A tryptophan on a helix, with a lysine, a valine, a histidine and a phenylalanine following close behind it, marked the surface where this nanobody began. The target was a lysozyme inhibitor LprI N-terminal domain-containing protein from Azohydromonas. Structures and outcomes alike were computed rather than measured, with each gain or loss reflecting how a structure prediction model rated that variant's interface.

Target sequence: MVLKLSHLGAALLLAWAVGASAADIEPARCVAVLKLHSNDLAEQVKDGNAARRPELLQTLRQGAAFIGSAYLHDDLGDEDSAKDRLAAAEDEVRQLDAPQARALRTRCSTQADTLMQQAPGWQRKVVDHFAQARMKKLLQPPH

Starting nanobody, numbered straight along the chain: EVQLVESGGGVVQPGGSLRLSCVASRITDDNKVMAWYRQTPGNQRDWLATIYDDDSTDYADSVKGRFTVSRDNAKNTVYLQMNSLRPEDTALYYCRDMLYGYWGQGTLVTVSS

Backbone model:
Amino acid sequence: MVLKLSHLGAALLLAWAVGASAADIEPARCVAVLKLHSNDLAEQVKDGNAARRPELLQTLRQGAAFIGSAYLHDDLGDEDSAKDRLAAAEDEVRQLDAPQARALRTRCSTQADTLMQQAPGWQRKVVDHFAQARMKKLLQPPH
Amino acid sequence: EVQLVESGGGVVQPGGSLRLSCVASRITDDNKVMAWYRQTPGNQRDWLATIYDDDSTDYADSVKGRFTVSRDNAKNTVYLQMNSLRPEDTALYYCRDMLYGYWGQGTLVTVSS
Repeated sequence: MVLKLSHLGAALLLAWAVGASAADIEPARCVAVLKLHSNDLAEQVKDGNAARRPELLQTLRQGAAFIGSAYLHDDLGDEDSAKDRLAAAEDEVRQLDAPQARALRTRCSTQADTLMQQAPGWQRKVVDHFAQARMKKLLQPPH
Repeated sequence: EVQLVESGGGVVQPGGSLRLSCVASRITDDNKVMAWYRQTPGNQRDWLATIYDDDSTDYADSVKGRFTVSRDNAKNTVYLQMNSLRPEDTALYYCRDMLYGYWGQGTLVTVSS
């Protein structure tokens, strides 16, 4: 399968909104925590909880917003380096306890929403197209 | 792994037209979102237009009404039709695969008297 970061590499031309702290949350950590959350939501939807579909789609939009911003500013490096950094971030996030993961996810979701609110309309459409495509793929029956 | 090759650039008088092509070595049938950008020396690449997998399009205000993006899936090719060209359209033009993030090498467009 082609590298998933390429699937999430939507182009978003945004100045990164700097948070109040001196250090921003690294985009790879945000992509990782949002990806793991969307995987969990997708499993719930496939298990019959259709009420979680809107949250799934929004979580996917938020992840795509970080991917697009990171690629446009070269925060993730080349494709192979970005793949390794995202995999390492996923391993780190899996080691967080539930309160830590929720806190990280809440901060990342807030930053993604700010990023999307500042984005030009065409960038939001790109994010939405990739989120919809990813959602369709995640909800396909196993074959 | 995907290669994008732009062509069709050249020198044209103000008010003229050019059609740029971007040929991809492979495009999957999944999500085929492609975009055109341009770059002048010392500046960031500017977004111009996007064509989405359903063939809908968006344009930057600076080119809306003058530029048209289209696609021929049988040829794995995306086009940028540029009409009513102005000297400020002089730039290196790039296509981009928005799914994988790949760039082409660019094709130069010069609009001058």

In the starting model, the nanobody's W47 and M98 lay against the target's W122, while N31, V33, M98 and L99 gathered around its F130. CDR2 addressed the same helix through Y52, D53 and D58, and Y102 in CDR3 reached a separate acidic stretch at the target's E79.

The first swap was Y52S in CDR2, where the tyrosine hydrogen-bonded to the backbone of the target's W122 and rested on K125, V126 and H129. The modelled interface deteriorated, and the swap was dropped. The model could no longer place the nanobody reliably. Serine keeps a hydroxyl, but was probably too short to stand in for a ring spanning neighbouring turns of helix.

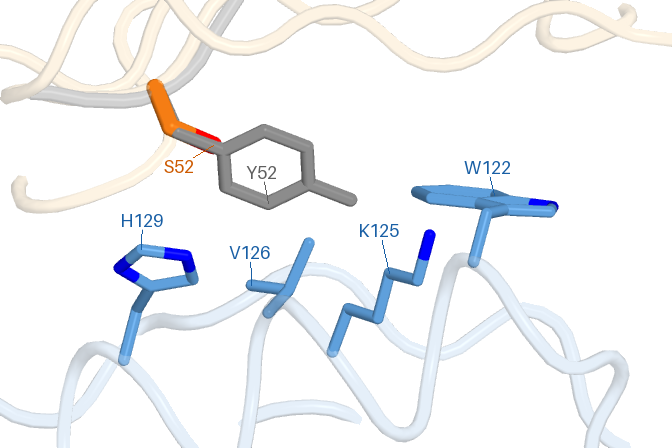
Y52S laid onto the earlier pose beside the target's W122, K125, V126 and H129, with the old side chain gray, the new one orange and target residues blue. Throughout, dashed lines are the polar contacts of just the one model drawn; the text follows the consensus of the predictions, so the two can differ.

M98L/L99Q altered CDR3, where the methionine touched the target's W122 and F130 and the leucine touched F130. This pair improved the modelled interface and became the best design so far. In a shifted pose, L98 met V126 and Q99 stayed against F130, while the nanobody's Y52 and D58 stopped packing against K125. A branched leucine may have suited this hydrophobic helix face, though the two swaps were never separated.

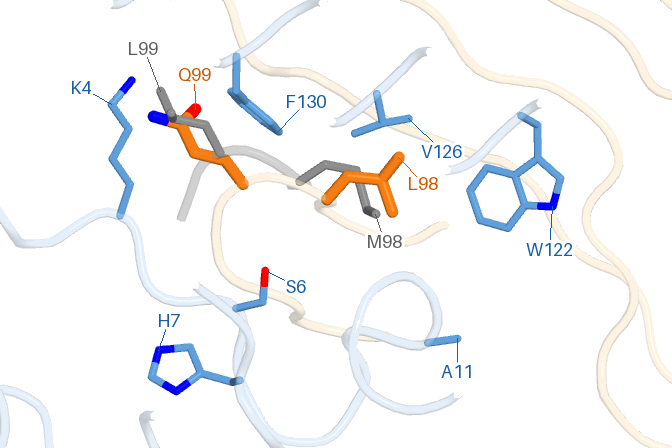
M98L/L99Q with target residues including W122, V126 and F130.

Next came R96H, at a CDR3 arginine that made no consistent contact with the target. The modelled interface deteriorated sharply, so the arginine stayed. No dependable pose emerged, and the contacts did not explain why.

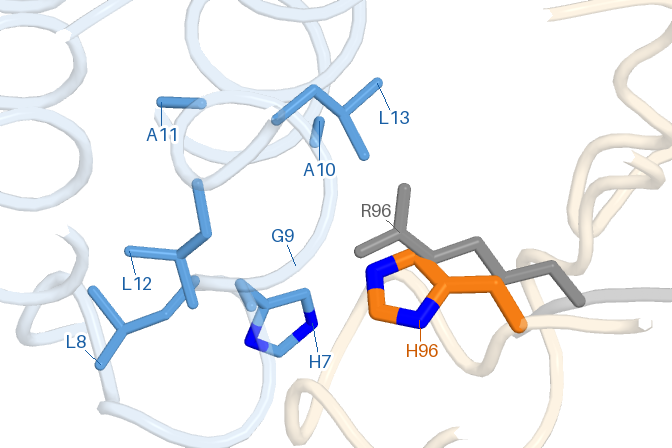
R96H with the target's stretch from H7 to L13.

Y100R replaced another CDR3 residue that had no regular partner on the target. The modelled interface improved, and the swap was carried forward. The nanobody repositioned, with R100 lying along the target's E79, forming a salt bridge to it and joining it in a backbone-to-backbone hydrogen bond. The nanobody's Y102 now rested on D78 and D80 and hydrogen-bonded to D80. A long, positive side chain plausibly suited this run of acids and helped settle the loop against it.

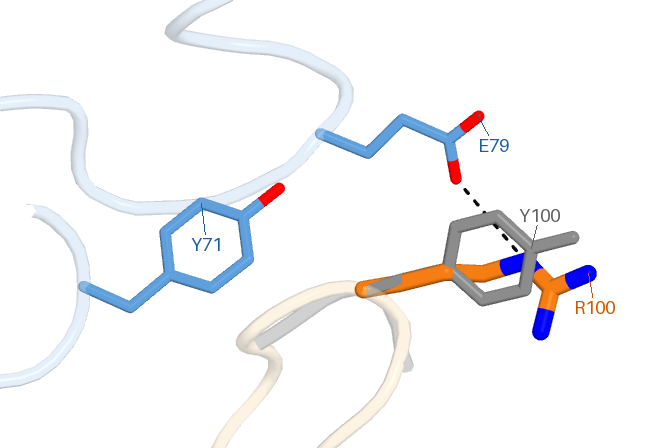
Y100R near the target's Y71 and E79, with the old binder laid onto the new pose.

In CDR1, D29Y exchanged an aspartate that had no lasting hold on the target. The modelled interface was essentially unchanged, and the swap was not kept. The tyrosine found no partner either.

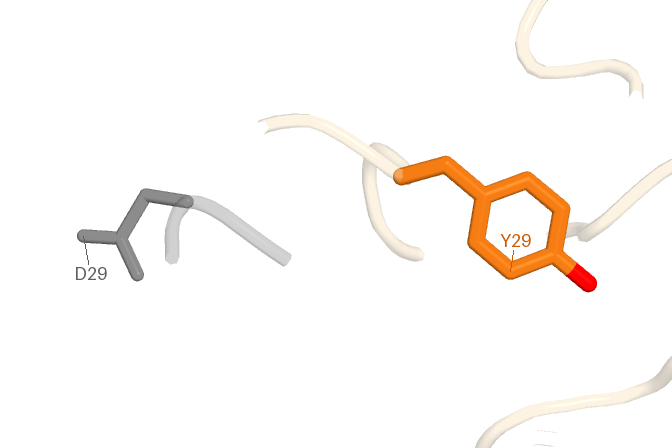
D29Y with the old binder laid onto the new pose and no target residue near enough to draw.

R100M/Y102G changed both the arginine paired with the target's E79 and the tyrosine lying on D78 and D80. With these swaps the modelled interface deteriorated, and they were discarded. The pose moved, M100 only grazed the target's Y71, and G102 engaged nothing consistently. Removing the charge and the ring together probably released CDR3 from the acidic stretch.

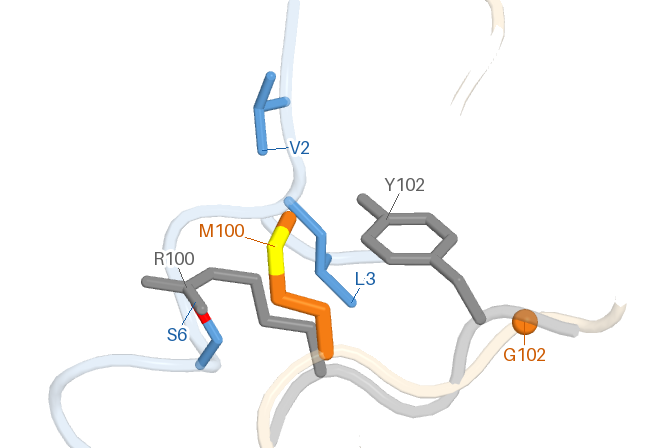
R100M/Y102G with the target's V2, L3 and S6, the old binder laid onto the new pose.

T50I/D58Q involved two CDR2 residues, a threonine that brushed the target's W122 and V126 and an aspartate salt-bridged to K125. The result was a poorer modelled interface, and neither swap was retained. I50 settled against W122 and Q58 against K125, but the pose shifted and the nanobody's Y52 came off V126. Either the missing charge pair or the extra bulk near Y52 could have been responsible.

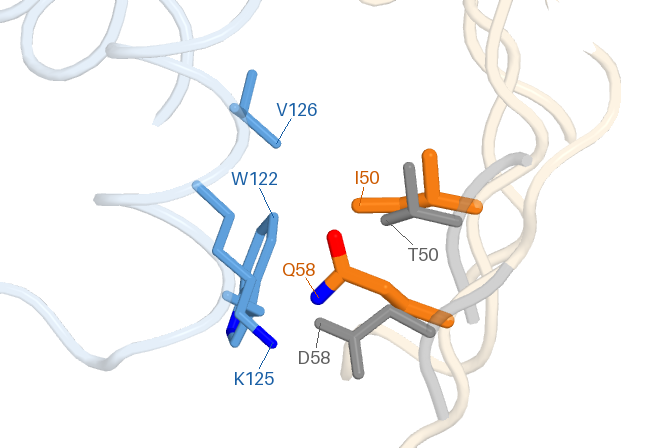
T50I/D58Q with the target's W122, K125 and V126.

K32G removed a CDR1 lysine that did not regularly touch the target. The modelled interface held about level, and the best design so far stood. Glycine made no contact of its own, and the nanobody's Y102 lost its packing against D80 at no evident cost.

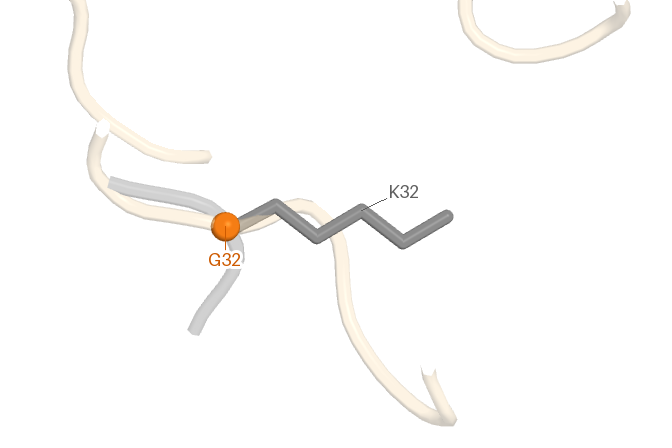
K32G with the old binder laid onto the new pose and no target residue within drawing range.

Y102M tested by itself the tyrosine that lay on the target's D78 and D80 and hydrogen-bonded to D80. The modelled interface deteriorated, so tyrosine remained. Methionine found no stable contact, and as the pose shifted, R100 lost its backbone hydrogen bond to E79. The nanobody's R96, which in the best design so far leaned on the target's Y71 and hydrogen-bonded to its backbone, lost that hold too. The tyrosine seemed to steady the surrounding loop as well as making its own contacts.

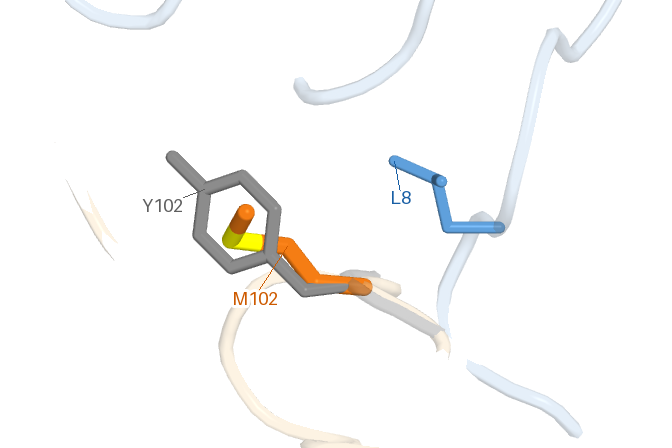
Y102M with the target's L8, the old binder laid onto the new pose.

Y52N/G101D paired a swap of the CDR2 tyrosine, then resting on the target's V126 and H129, with one of a CDR3 glycine that skimmed Y71, G77 and D78. A steep deterioration of the modelled interface ruled the pair out. The model gave no trustworthy placement. Losing the ring echoed Y52S, and an aspartate at 101 might have crowded the target or been repelled by D78, but the blame could not be divided.

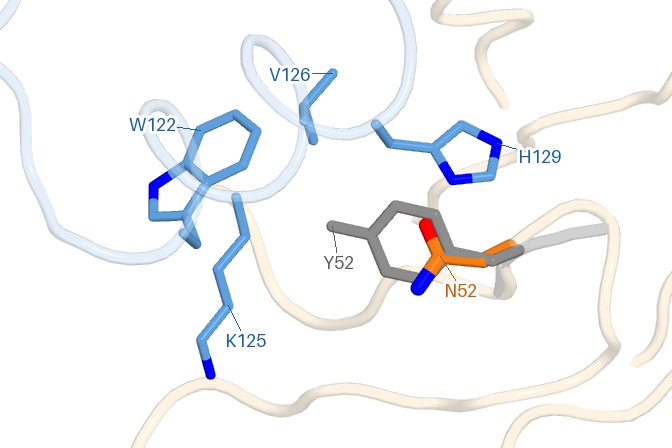
Y52N laid onto the earlier pose with the target's W122, K125, V126 and H129.

Y102E put a glutamate in place of the tyrosine bound to the target's D78 and D80. The modelled interface deteriorated, and the variant was set aside. In the altered pose E102 sat near the like-charged E79, R100 lost its packing and backbone bond with E79, and R96 lost its bond to Y71. Repulsion probably contributed, but since neutral methionine also fared poorly, the absence of the ring and hydroxyl was the likelier common cause.

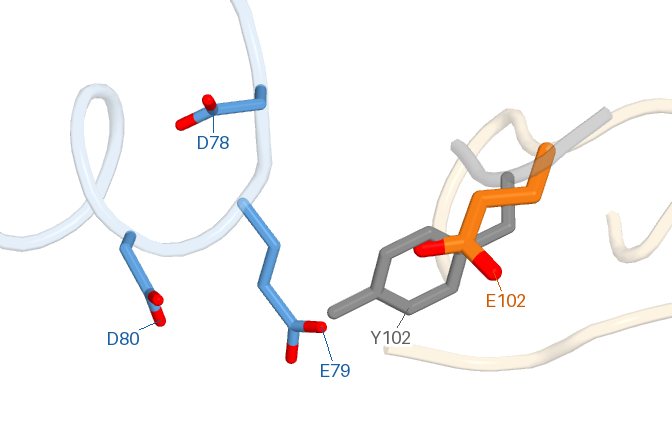
Y102E with the target's D78, E79 and D80.

D53N/R100W changed the CDR2 aspartate hydrogen-bonded to the target's H129 and the arginine paired with E79. Here the modelled interface deteriorated severely, and both swaps were rejected. N53 made only glancing contact with H129, and W100 lay against E79 without the salt bridge or backbone bond. The pose shifted, pulling the nanobody's R96 from Y71 and Y102 from D78. Weakening polar anchors on both parts of the site at once may explain the size of the loss.

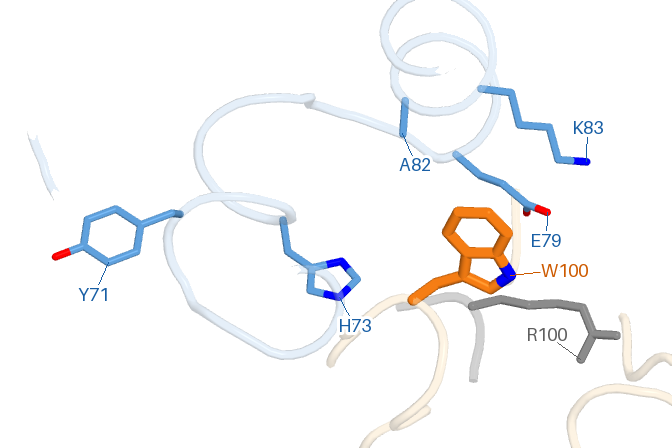
R100W with the target's Y71, H73, E79, A82 and K83.

K32G/R96H combined the swap of the unengaged CDR1 lysine with that of the arginine now resting on the target's Y71 and bonded to its backbone. The modelled interface improved, making this the best design so far. G32 remained out of contact and H96 only brushed Y71 and L72, but the nanobody's framework residues Y37 and W103 now closed onto L72. The shorter histidine may have made room for them. R96H had been very damaging earlier, so its effect apparently depended on context, whether the intervening Y100R, the accompanying K32G or both.

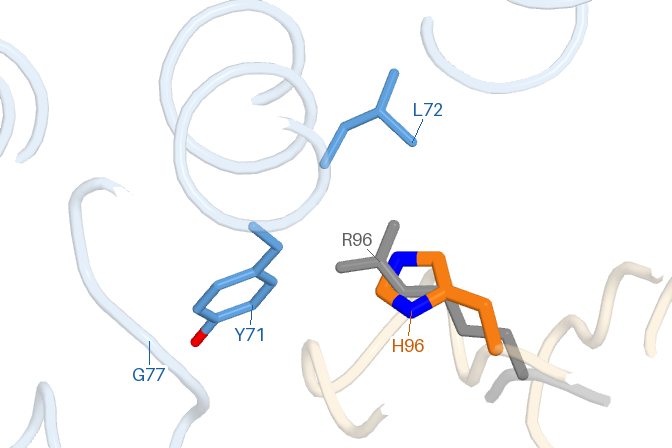
R96H with the target's Y71, L72 and G77.

D29Y/S56D changed one residue in CDR1 and one in CDR2, neither in regular contact with the target. The modelled interface deteriorated, and the pair was left behind. Neither new side chain engaged the target, so the contacts offered no explanation.

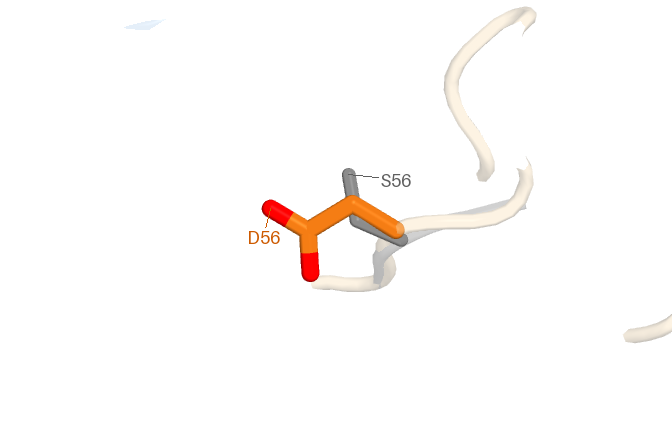
S56D, with no target residue close enough to draw.

D53S/Y102V replaced the aspartate bonded to the target's H129 and the tyrosine on D78 and D80. This brought a large deterioration in the modelled interface, and the variant was abandoned. The nanobody had no convincing pose. Valine could not reproduce the tyrosine's hydrogen bond and serine may have fallen short of H129, though their separate costs were unknown.

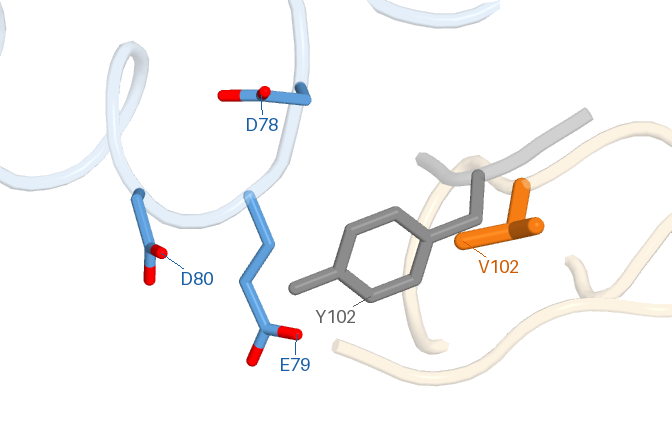
Y102V with the target's D78, E79 and D80.

D29Y was then tried alone on the updated design, where the aspartate still made no consistent contact. The modelled interface stayed much as it was, and the swap was not adopted. Y29 again found no partner, which suggested that S56D, alone or in combination, lay behind the loss with D29Y/S56D.

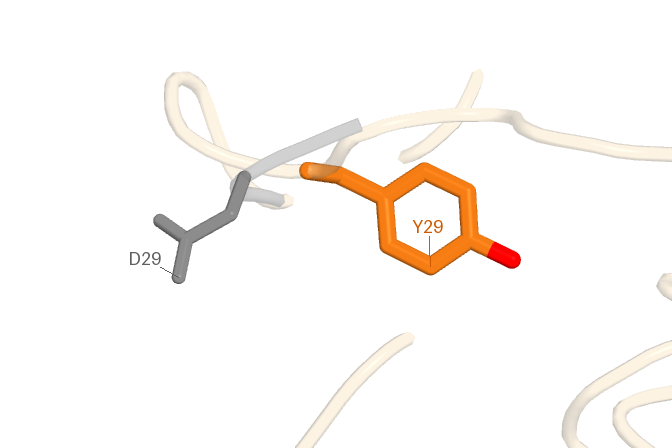
D29Y with the old binder laid onto the new pose and no target residue nearby to draw.

The best design overall carried K32G/R96H/M98L/L99Q/Y100R. Its modelled interface was greatly improved over the start, although the prediction was only moderately confident.

Final nanobody: EVQLVESGGGVVQPGGSLRLSCVASRITDDNGVMAWYRQTPGNQRDWLATIYDDDSTDYADSVKGRFTVSRDNAKNTVYLQMNSLRPEDTALYYCHDLQRGYWGQGTLVTVSS

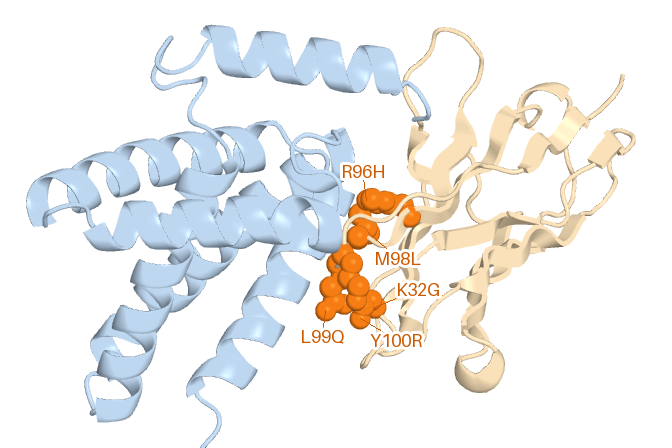
The whole final complex, with the target pale blue, the nanobody pale orange and the side chains that differ from the start as orange spheres.

On the target's helix from W122 to F130, the predictions favored hydrophobic cover with polar partners alongside. The nanobody's Y37, W47 and L98 met W122, while V33, L98 and Q99 met F130, and L98 also reached V126. Position 52 did best with its tyrosine across V126 and H129. Aspartates at 53 and 58 served H129 and K125, although both were only ever changed alongside other swaps.

At the target's D78 to D80, the predictions favored arginine at 100, which kept its packing and backbone bond with E79 in the final model though not its salt bridge, and tyrosine at 102. Nearby, histidine at 96, with glycine at 32 and arginine at 100 present, went with Y37 and W103 covering the target's L72. The models argued against small polar residues at 52, giving up the tyrosine at 102, and placing more negative charge beside the acidic stretch.